# An antibody Fv against coenzyme PQQ synthesis protein D

The target is coenzyme PQQ synthesis protein D (PqqD) from Sphingomonadaceae: MTLIESSVMDLATTICRNPEIMFTELGDKTMTMNIETGNYHELNSIGSAIWREIEQPVQIDLLRDRLCNRYDVSPEQCLSEMSDFLTELSALQMVVVGKEPTGN

The starting design is an antibody Fv: VH: EVQLVESGGGLVRPGRSLRLSCTVSGFTFSNYRMSWVRQAPGKGLEWISFIRSKSAGGTKEYAASVKGRFTISRDDSKNIAYLQMNSLKTEDTAVYYCTRSLSMFRVSSNNENTDVWGQGTTVTVSS VL: DIQMTQSPSSLSASVGDRVTITCRTSQDISDNLAWYQQKPGKAPKLLIFDASTLQTGVPSRFSGSGSGTVFTLTISSLQPEDFAAYYCQQYISRFRTFGQGTRLEIK

Here is the predicted structure of the unmutated complex.
């Protein structure tokens, strides 16, 4: 099977929360604060579902499959949307990327 | 200053082609997905296409009304999004806007303006 | 294809009135719903995204609520500049469909 290479993240990459990020849930949404920068960020309801799933390290392919089952979207659409989101969270230092697989 | 400027509209006959451009400045274009939205005279807004950021794989989506006839693309080195419109029909007559697309998963930044639209370019398809 | 139905299609109201516009969707879109305002000859302007989050610079008299399949845009006290067309849009699916629009006119 030929994997579709992401310019951002491999399916075997793990993602988890940065433990230094403070957060609170406001209904279905999440408000986060980066103590070092003083910045606040709000996650929409579906983004908050991701946030709840990554308390512990989780592989991208498993995370994609959980979301696809929940929202009846294609795996390709889900991966594309999720990759963009997780890249943004990484740039905001809200998540930690696990060790990359060999041959990344 | 964030700007989107559409160009390439005009009067064309049915069956002909036209290419629209959306020139972007004031933000990191490569990080954003871009949409084309059109509005026929006296009608509502119709989403027609978007292209995802390079980091999301650069994937493209089309409304059924234009699929197979229109092609969206981007040149991140020039900060331009394109809409190639082939086999134009009279019902394609509209003002065409480019805009940044909203995402299924969103994180809202405290100082970022998420709403950016161009002024539109008019395409008239008539014999 | 997610069908987006706005009600009412048009509405007459006076300055100072409270107005509610409803958007119904054919399937669950979570909070992936935006509201736009459009004045004649102008590009649309984003008012609300993620169902209830106010876009930067939009007056607090605008509010959004709802989740799933029913959403509302409320203007608590109409101002002269609020007479415009209003559109909802979903962005959960690859097809980012708009509602048919609601025209808000001066009474």

The site is largely helical, with a strand along one edge. In CDR-H3, VH F105 sits among target residues I46, I50, L67, M82 and F85, VH V107 lies against L43, L89 and L92, and the loop's backbone pairs with E42 and N44. Antibody arginines meet the acidic E81 and D84, while VL covers K29, S45, I46 and Y71.

Numbering is sequential along each chain, and residues without a VH or VL label belong to the target. All structures and binding effects here come from calculation, not experiment. Each candidate is built on, and compared with, the incumbent, the best design so far.

## The CDR-H3 backbone and the VL rim

The first candidate combines S to R at VH position 108 with S to L at VL position 93, and is predicted to bind more weakly. The arginine keeps serine's backbone hydrogen bond to E42 but forms no salt bridge, and the leucine only grazes D72 and Q77. These contacts do not explain the decline.

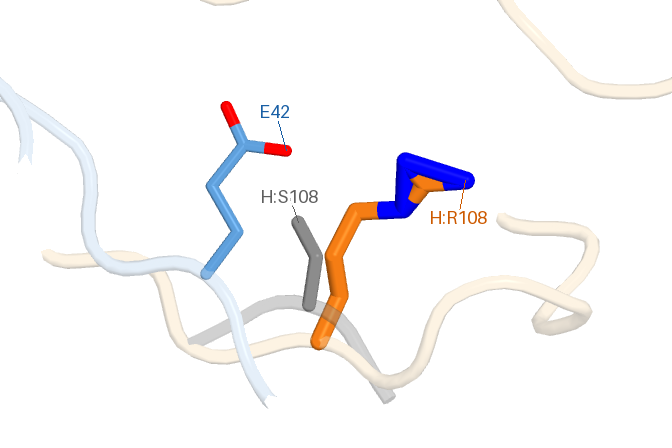
S to R at VH position 108 beside E42, with the old side chain gray, the new one orange and target residues blue. Only one of the repeated predictions is pictured each time, with dashes for its possible hydrogen bonds; the description keeps to bonds found in a majority of the models.

Pairing S to R at VH position 108 with I to E at VL position 92 is strongly disfavored by the calculation. No reliable binding geometry emerges. The isoleucine rests against I46 and Y71, so a charge on this nonpolar patch is a plausible cause, although the arginine may contribute.

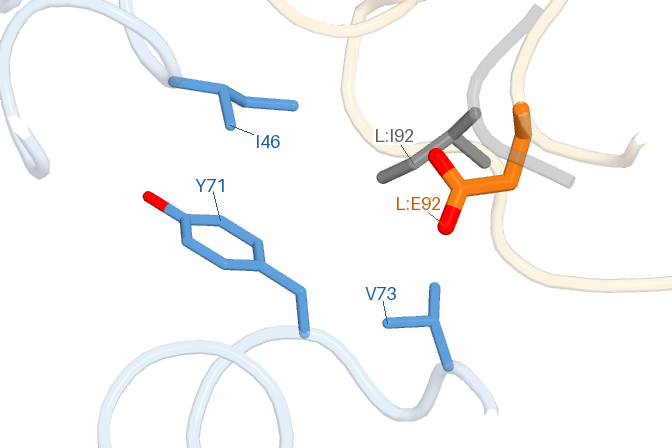
I to E at VL position 92, with I46, Y71 and V73.

Y to H at VH position 32, with R to S at VH position 106, is predicted to improve binding, and both substitutions enter the incumbent. VH position 32 makes no lasting target contact with either residue. The serine retains arginine's backbone bonds to N44 and adds a side-chain hydrogen bond to it, making a short polar group here the likelier source of the gain.

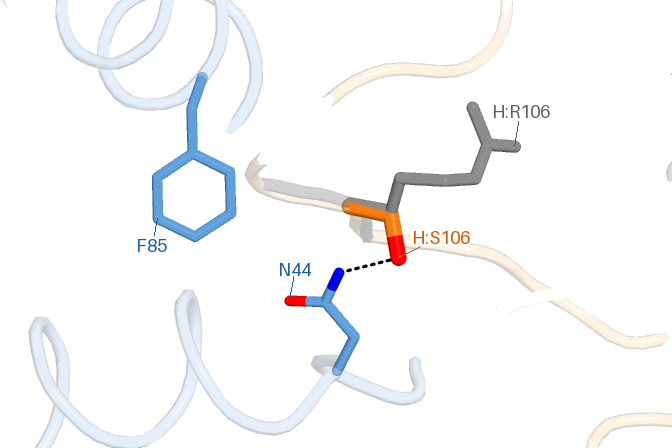
R to S at VH position 106, with N44 and F85.

In VL, S to Q at position 30 and T to V at position 53 are together predicted to impair binding severely. Glutamine touches I46 and Y71 as serine does. Valine resembles threonine in shape but lacks its hydroxyl, and the hydrogen bonds to K29 and E42 disappear, which may account for the loss.

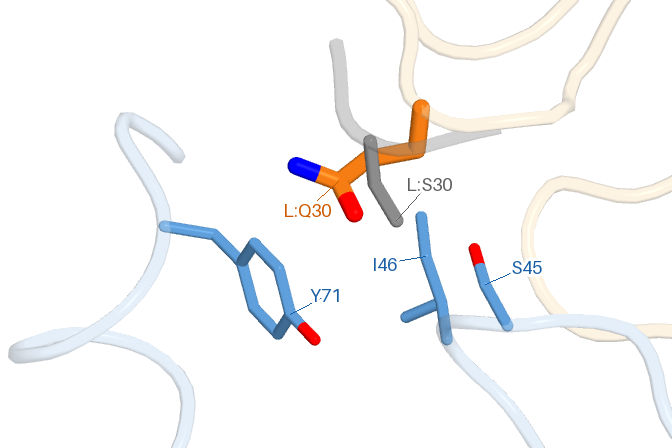
S to Q at VL position 30, with S45, I46 and Y71.

## The hydrophobic pocket and its surroundings

A candidate with F to H at VH position 105 and S to T at VH position 108 is predicted to bind far more weakly. Threonine preserves the backbone bond to E42. Histidine, smaller and more polar than phenylalanine, no longer reaches L67 or M82, suggesting a poorly filled pocket. VH M104 also loses its backbone bond to E81.

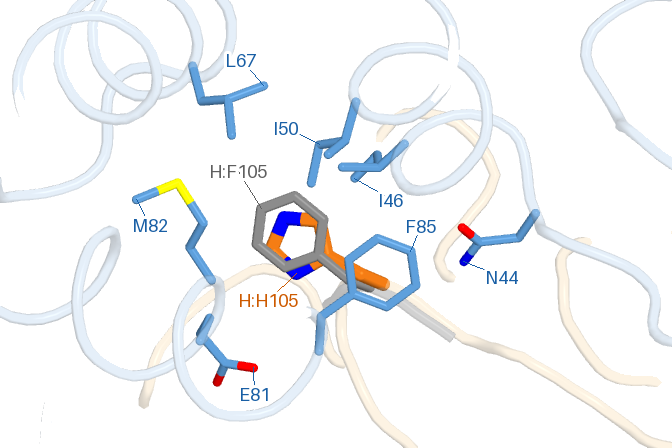
F to H at VH position 105, with I46, I50, L67, M82 and F85.

The calculation also strongly disfavors F to H at VH position 105 combined with I to M at VL position 92. Methionine reproduces isoleucine's contacts, whereas histidine again gives up L67 and M82. The same loss with a different partner implicates the histidine.

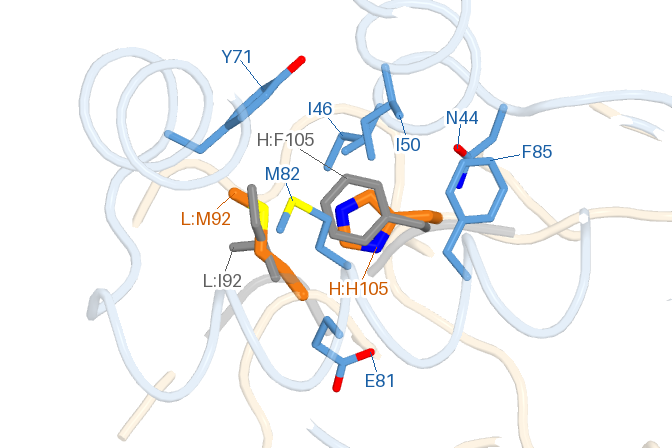
F to H at VH position 105 and I to M at VL position 92, with I46, I50, Y71, M82 and F85.

S to G at VH position 103, with S to T at VH position 108, is favored by the calculation, and both are carried forward. Glycine, like serine, only brushes N44 and E81, and threonine keeps the bond to E42. VH R33 even loses its salt bridge to E81, so the contacts offer no explanation. Glycine may let the loop adopt a more suitable conformation.

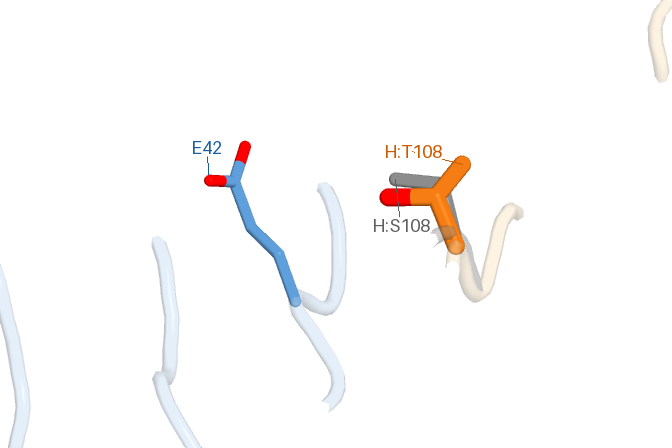
S to T at VH position 108, beside E42.

The next candidate carries G to D at VH position 103, F to Y at VH position 105 and I to V at VL position 92; it is predicted to bind much more weakly. Tyrosine brings a hydroxyl into the nonpolar pocket and loses G47 and L67. The shorter valine withdraws from I46 and Y71, and aspartate adds negative charge near an acidic surface. Any of these could be costly.

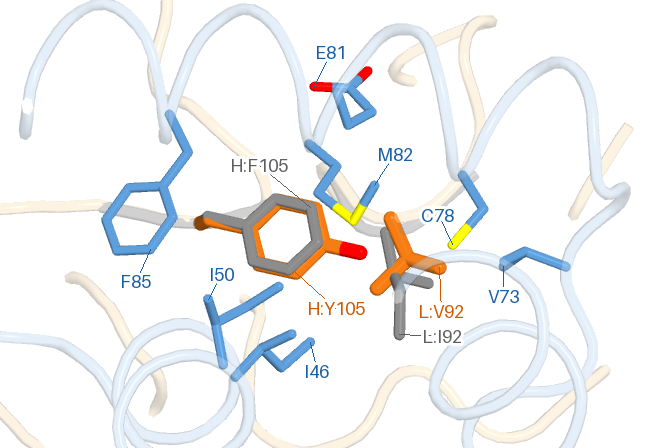
F to Y at VH position 105 and I to V at VL position 92, with I46, I50, V73, M82 and F85.

N to S at VH position 110, alongside S to T at VL position 30, is predicted to impair binding. Both keep their predecessors' contacts, marginally with Y40 in VH and with I46 and Y71 in VL. VL I92 slips off Y71, but other contacts form, leaving the cause unclear.

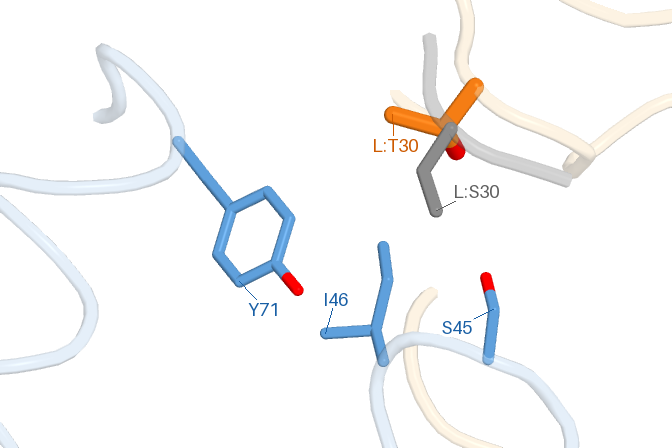
S to T at VL position 30, with S45, I46 and Y71.

With G to L at VH position 103 and V to T at VH position 107, the Fv is predicted to bind far more weakly. Leucine finds no substantial contact. Threonine gains a hydrogen bond to E88 but loses valine's packing against H41, L89 and L92, probably a poor exchange on so hydrophobic a surface.

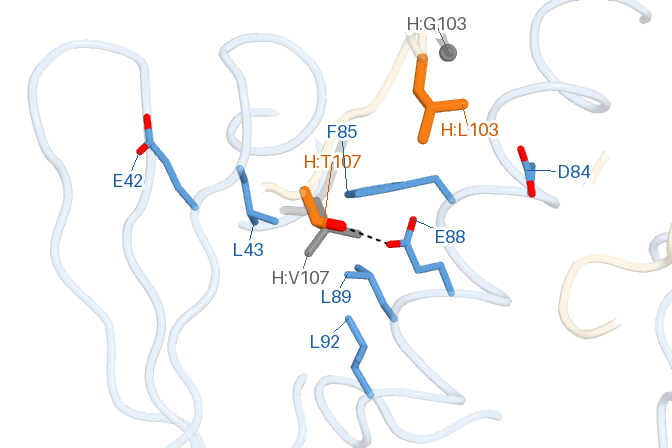
V to T at VH position 107 and G to L at VH position 103, with L43, F85, E88, L89 and L92.

## The polar edges and the flanking helix

N to R at VH position 110, together with D to Y at VL position 31, is disfavored by the calculation. Arginine forms a new salt bridge with E42. Tyrosine, however, trades aspartate's hydrogen bonds to S45 for one to D28, while VL D50 loses its bond to N44 and lies near the like-charged E42. Disruption of this network may outweigh the added charge pair.

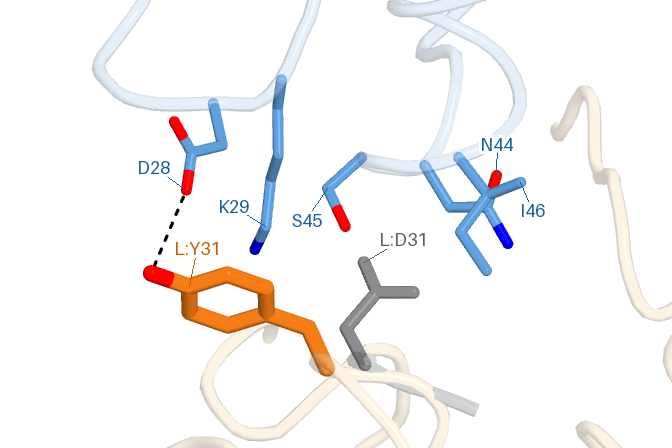
D to Y at VL position 31, with D28, K29, N44 and S45.

S to K at VH position 109, S to D at VL position 52 and I to F at VL position 92 are jointly predicted to improve binding, and all join the incumbent. Lysine lies against N39 and H41, where serine makes little contact. Aspartate turns a hydrogen bond with K29 into a salt bridge, and phenylalanine keeps the I46 and Y71 contacts with a broader nonpolar face. Their individual contributions cannot be separated.

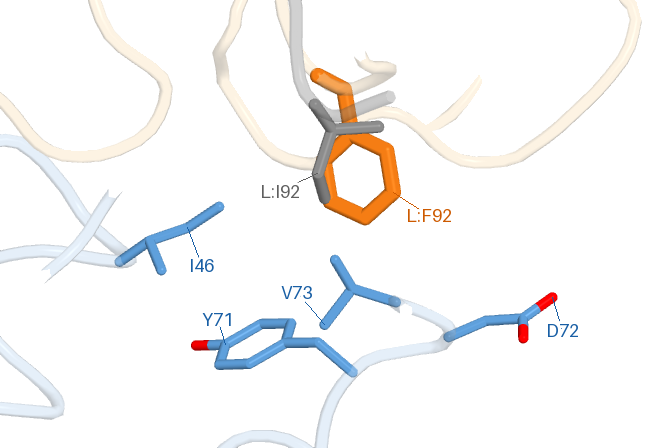
I to F at VL position 92, with I46, Y71, D72 and V73.

In VH, G to H at position 103, S to H at position 106 and T to Y at position 108 are predicted to impair binding greatly. Tyrosine adds packing and a hydrogen bond to E42, but serine's side-chain bond to N44 is gone, as is the backbone bond from VH M104 to E81. The added bulk may displace the loop.

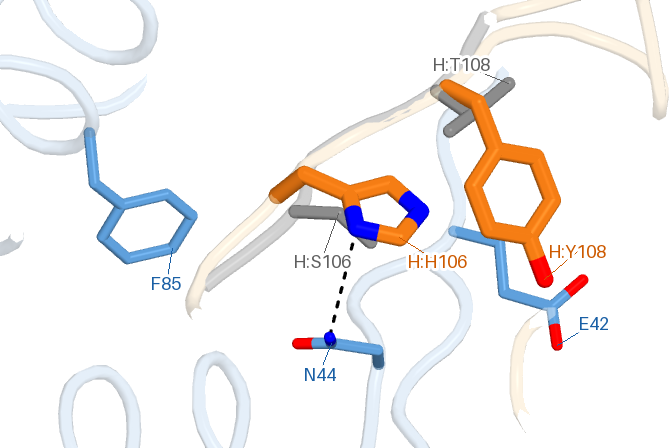
S to H at VH position 106 and T to Y at VH position 108, with E42, N44 and F85.

The calculation disfavors S to T at VH position 53 paired with N to P at VH position 113. Threonine keeps the hydrogen bond to D84 and adds packing, while VH position 113 stays clear of the target. No lost contact explains the result, though proline could constrain the CDR-H3 backbone.

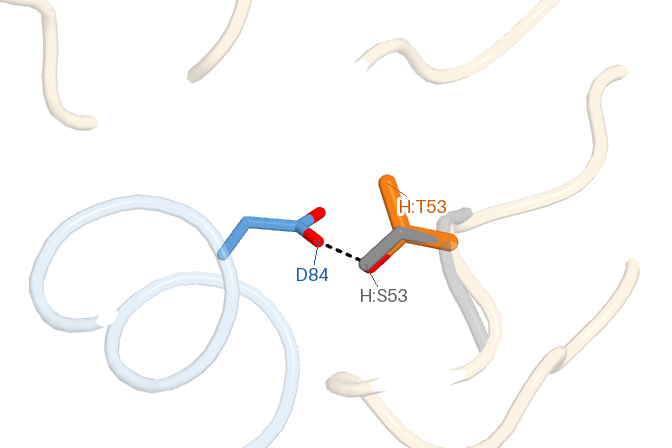
S to T at VH position 53, beside D84.

S to F at VL position 30, with T to S at VL position 53, is predicted to leave binding essentially unchanged, so the incumbent stands. Phenylalanine contacts Y71 as well as I46, without evident net benefit. Serine preserves the hydrogen bonds to K29 and E42 that valine could not make, supporting a role for the hydroxyl.

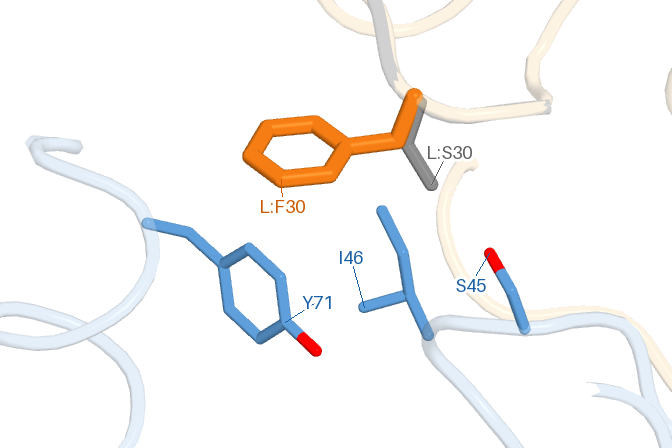
S to F at VL position 30, with S45, I46 and Y71.

A candidate bearing R to I at VH position 52 and V to I at VH position 107 is predicted to bind much more weakly. Removing the arginine abolishes its salt bridge and packing with E81, leaving only S80 in contact. The isoleucine at VH position 107 keeps most of valine's neighbors but loses L89. Lost charge pairing and poorer fit may both matter.

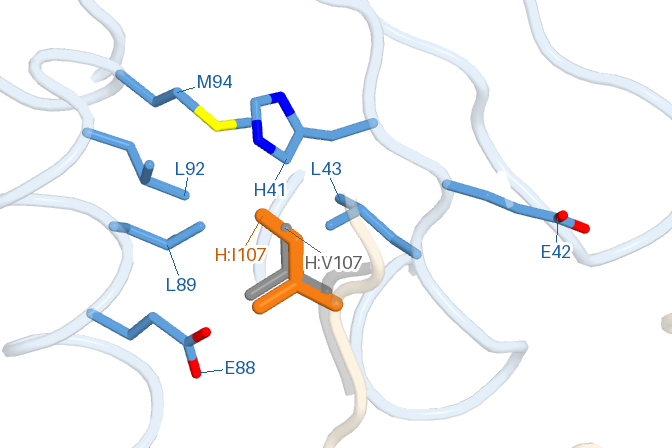
V to I at VH position 107, with H41, L43, E88, L89, L92 and M94.

## What the target asks of a binder

The best design overall carries VH H32, G103, S106, T108 and K109 with VL D52 and F92, and is predicted to bind far more tightly than the starting Fv, through a confidently modelled interface.

Its sequence is: VH: EVQLVESGGGLVRPGRSLRLSCTVSGFTFSNHRMSWVRQAPGKGLEWISFIRSKSAGGTKEYAASVKGRFTISRDDSKNIAYLQMNSLKTEDTAVYYCTRSLGMFSVTKNNENTDVWGQGTTVTVSS VL: DIQMTQSPSSLSASVGDRVTITCRTSQDISDNLAWYQQKPGKAPKLLIFDADTLQTGVPSRFSGSGSGTVFTLTISSLQPEDFAAYYCQQYFSRFRTFGQGTRLEIK

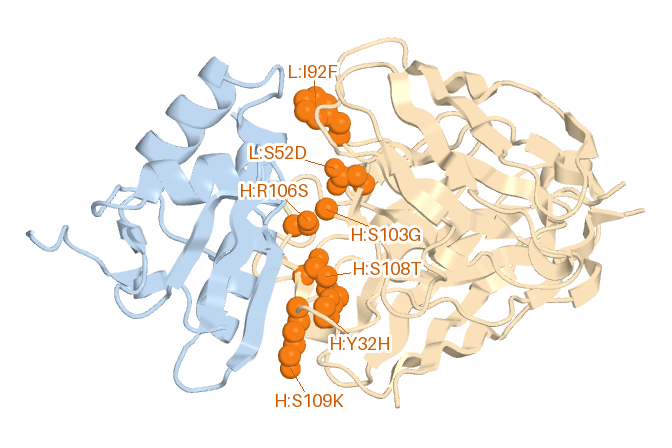
The final complex, with the target pale blue, the binder pale orange and side chains that differ from the start as orange spheres.

The predictions favor a hydrophobic core supplied by CDR-H3, with phenylalanine at VH position 105 filling the pocket and valine at VH position 107 against L43, L89 and L92. Around these they favor small residues, namely VH G103, S106 and T108, with the backbone paired to E42 and N44. At the rim, they favor a large nonpolar residue at VL position 92, arginines facing E81 and D84, VL D31 bonded to S45, and VL D52 and a hydroxyl at VL position 53 facing K29.

Because every candidate combines substitutions, these assignments remain inferences. The calculations argue against polar groups at VH positions 105 and 107, a negative charge at VL position 92, bulk at VH position 103, and new peripheral contacts gained at the expense of the hydrogen bonds to N44 and S45.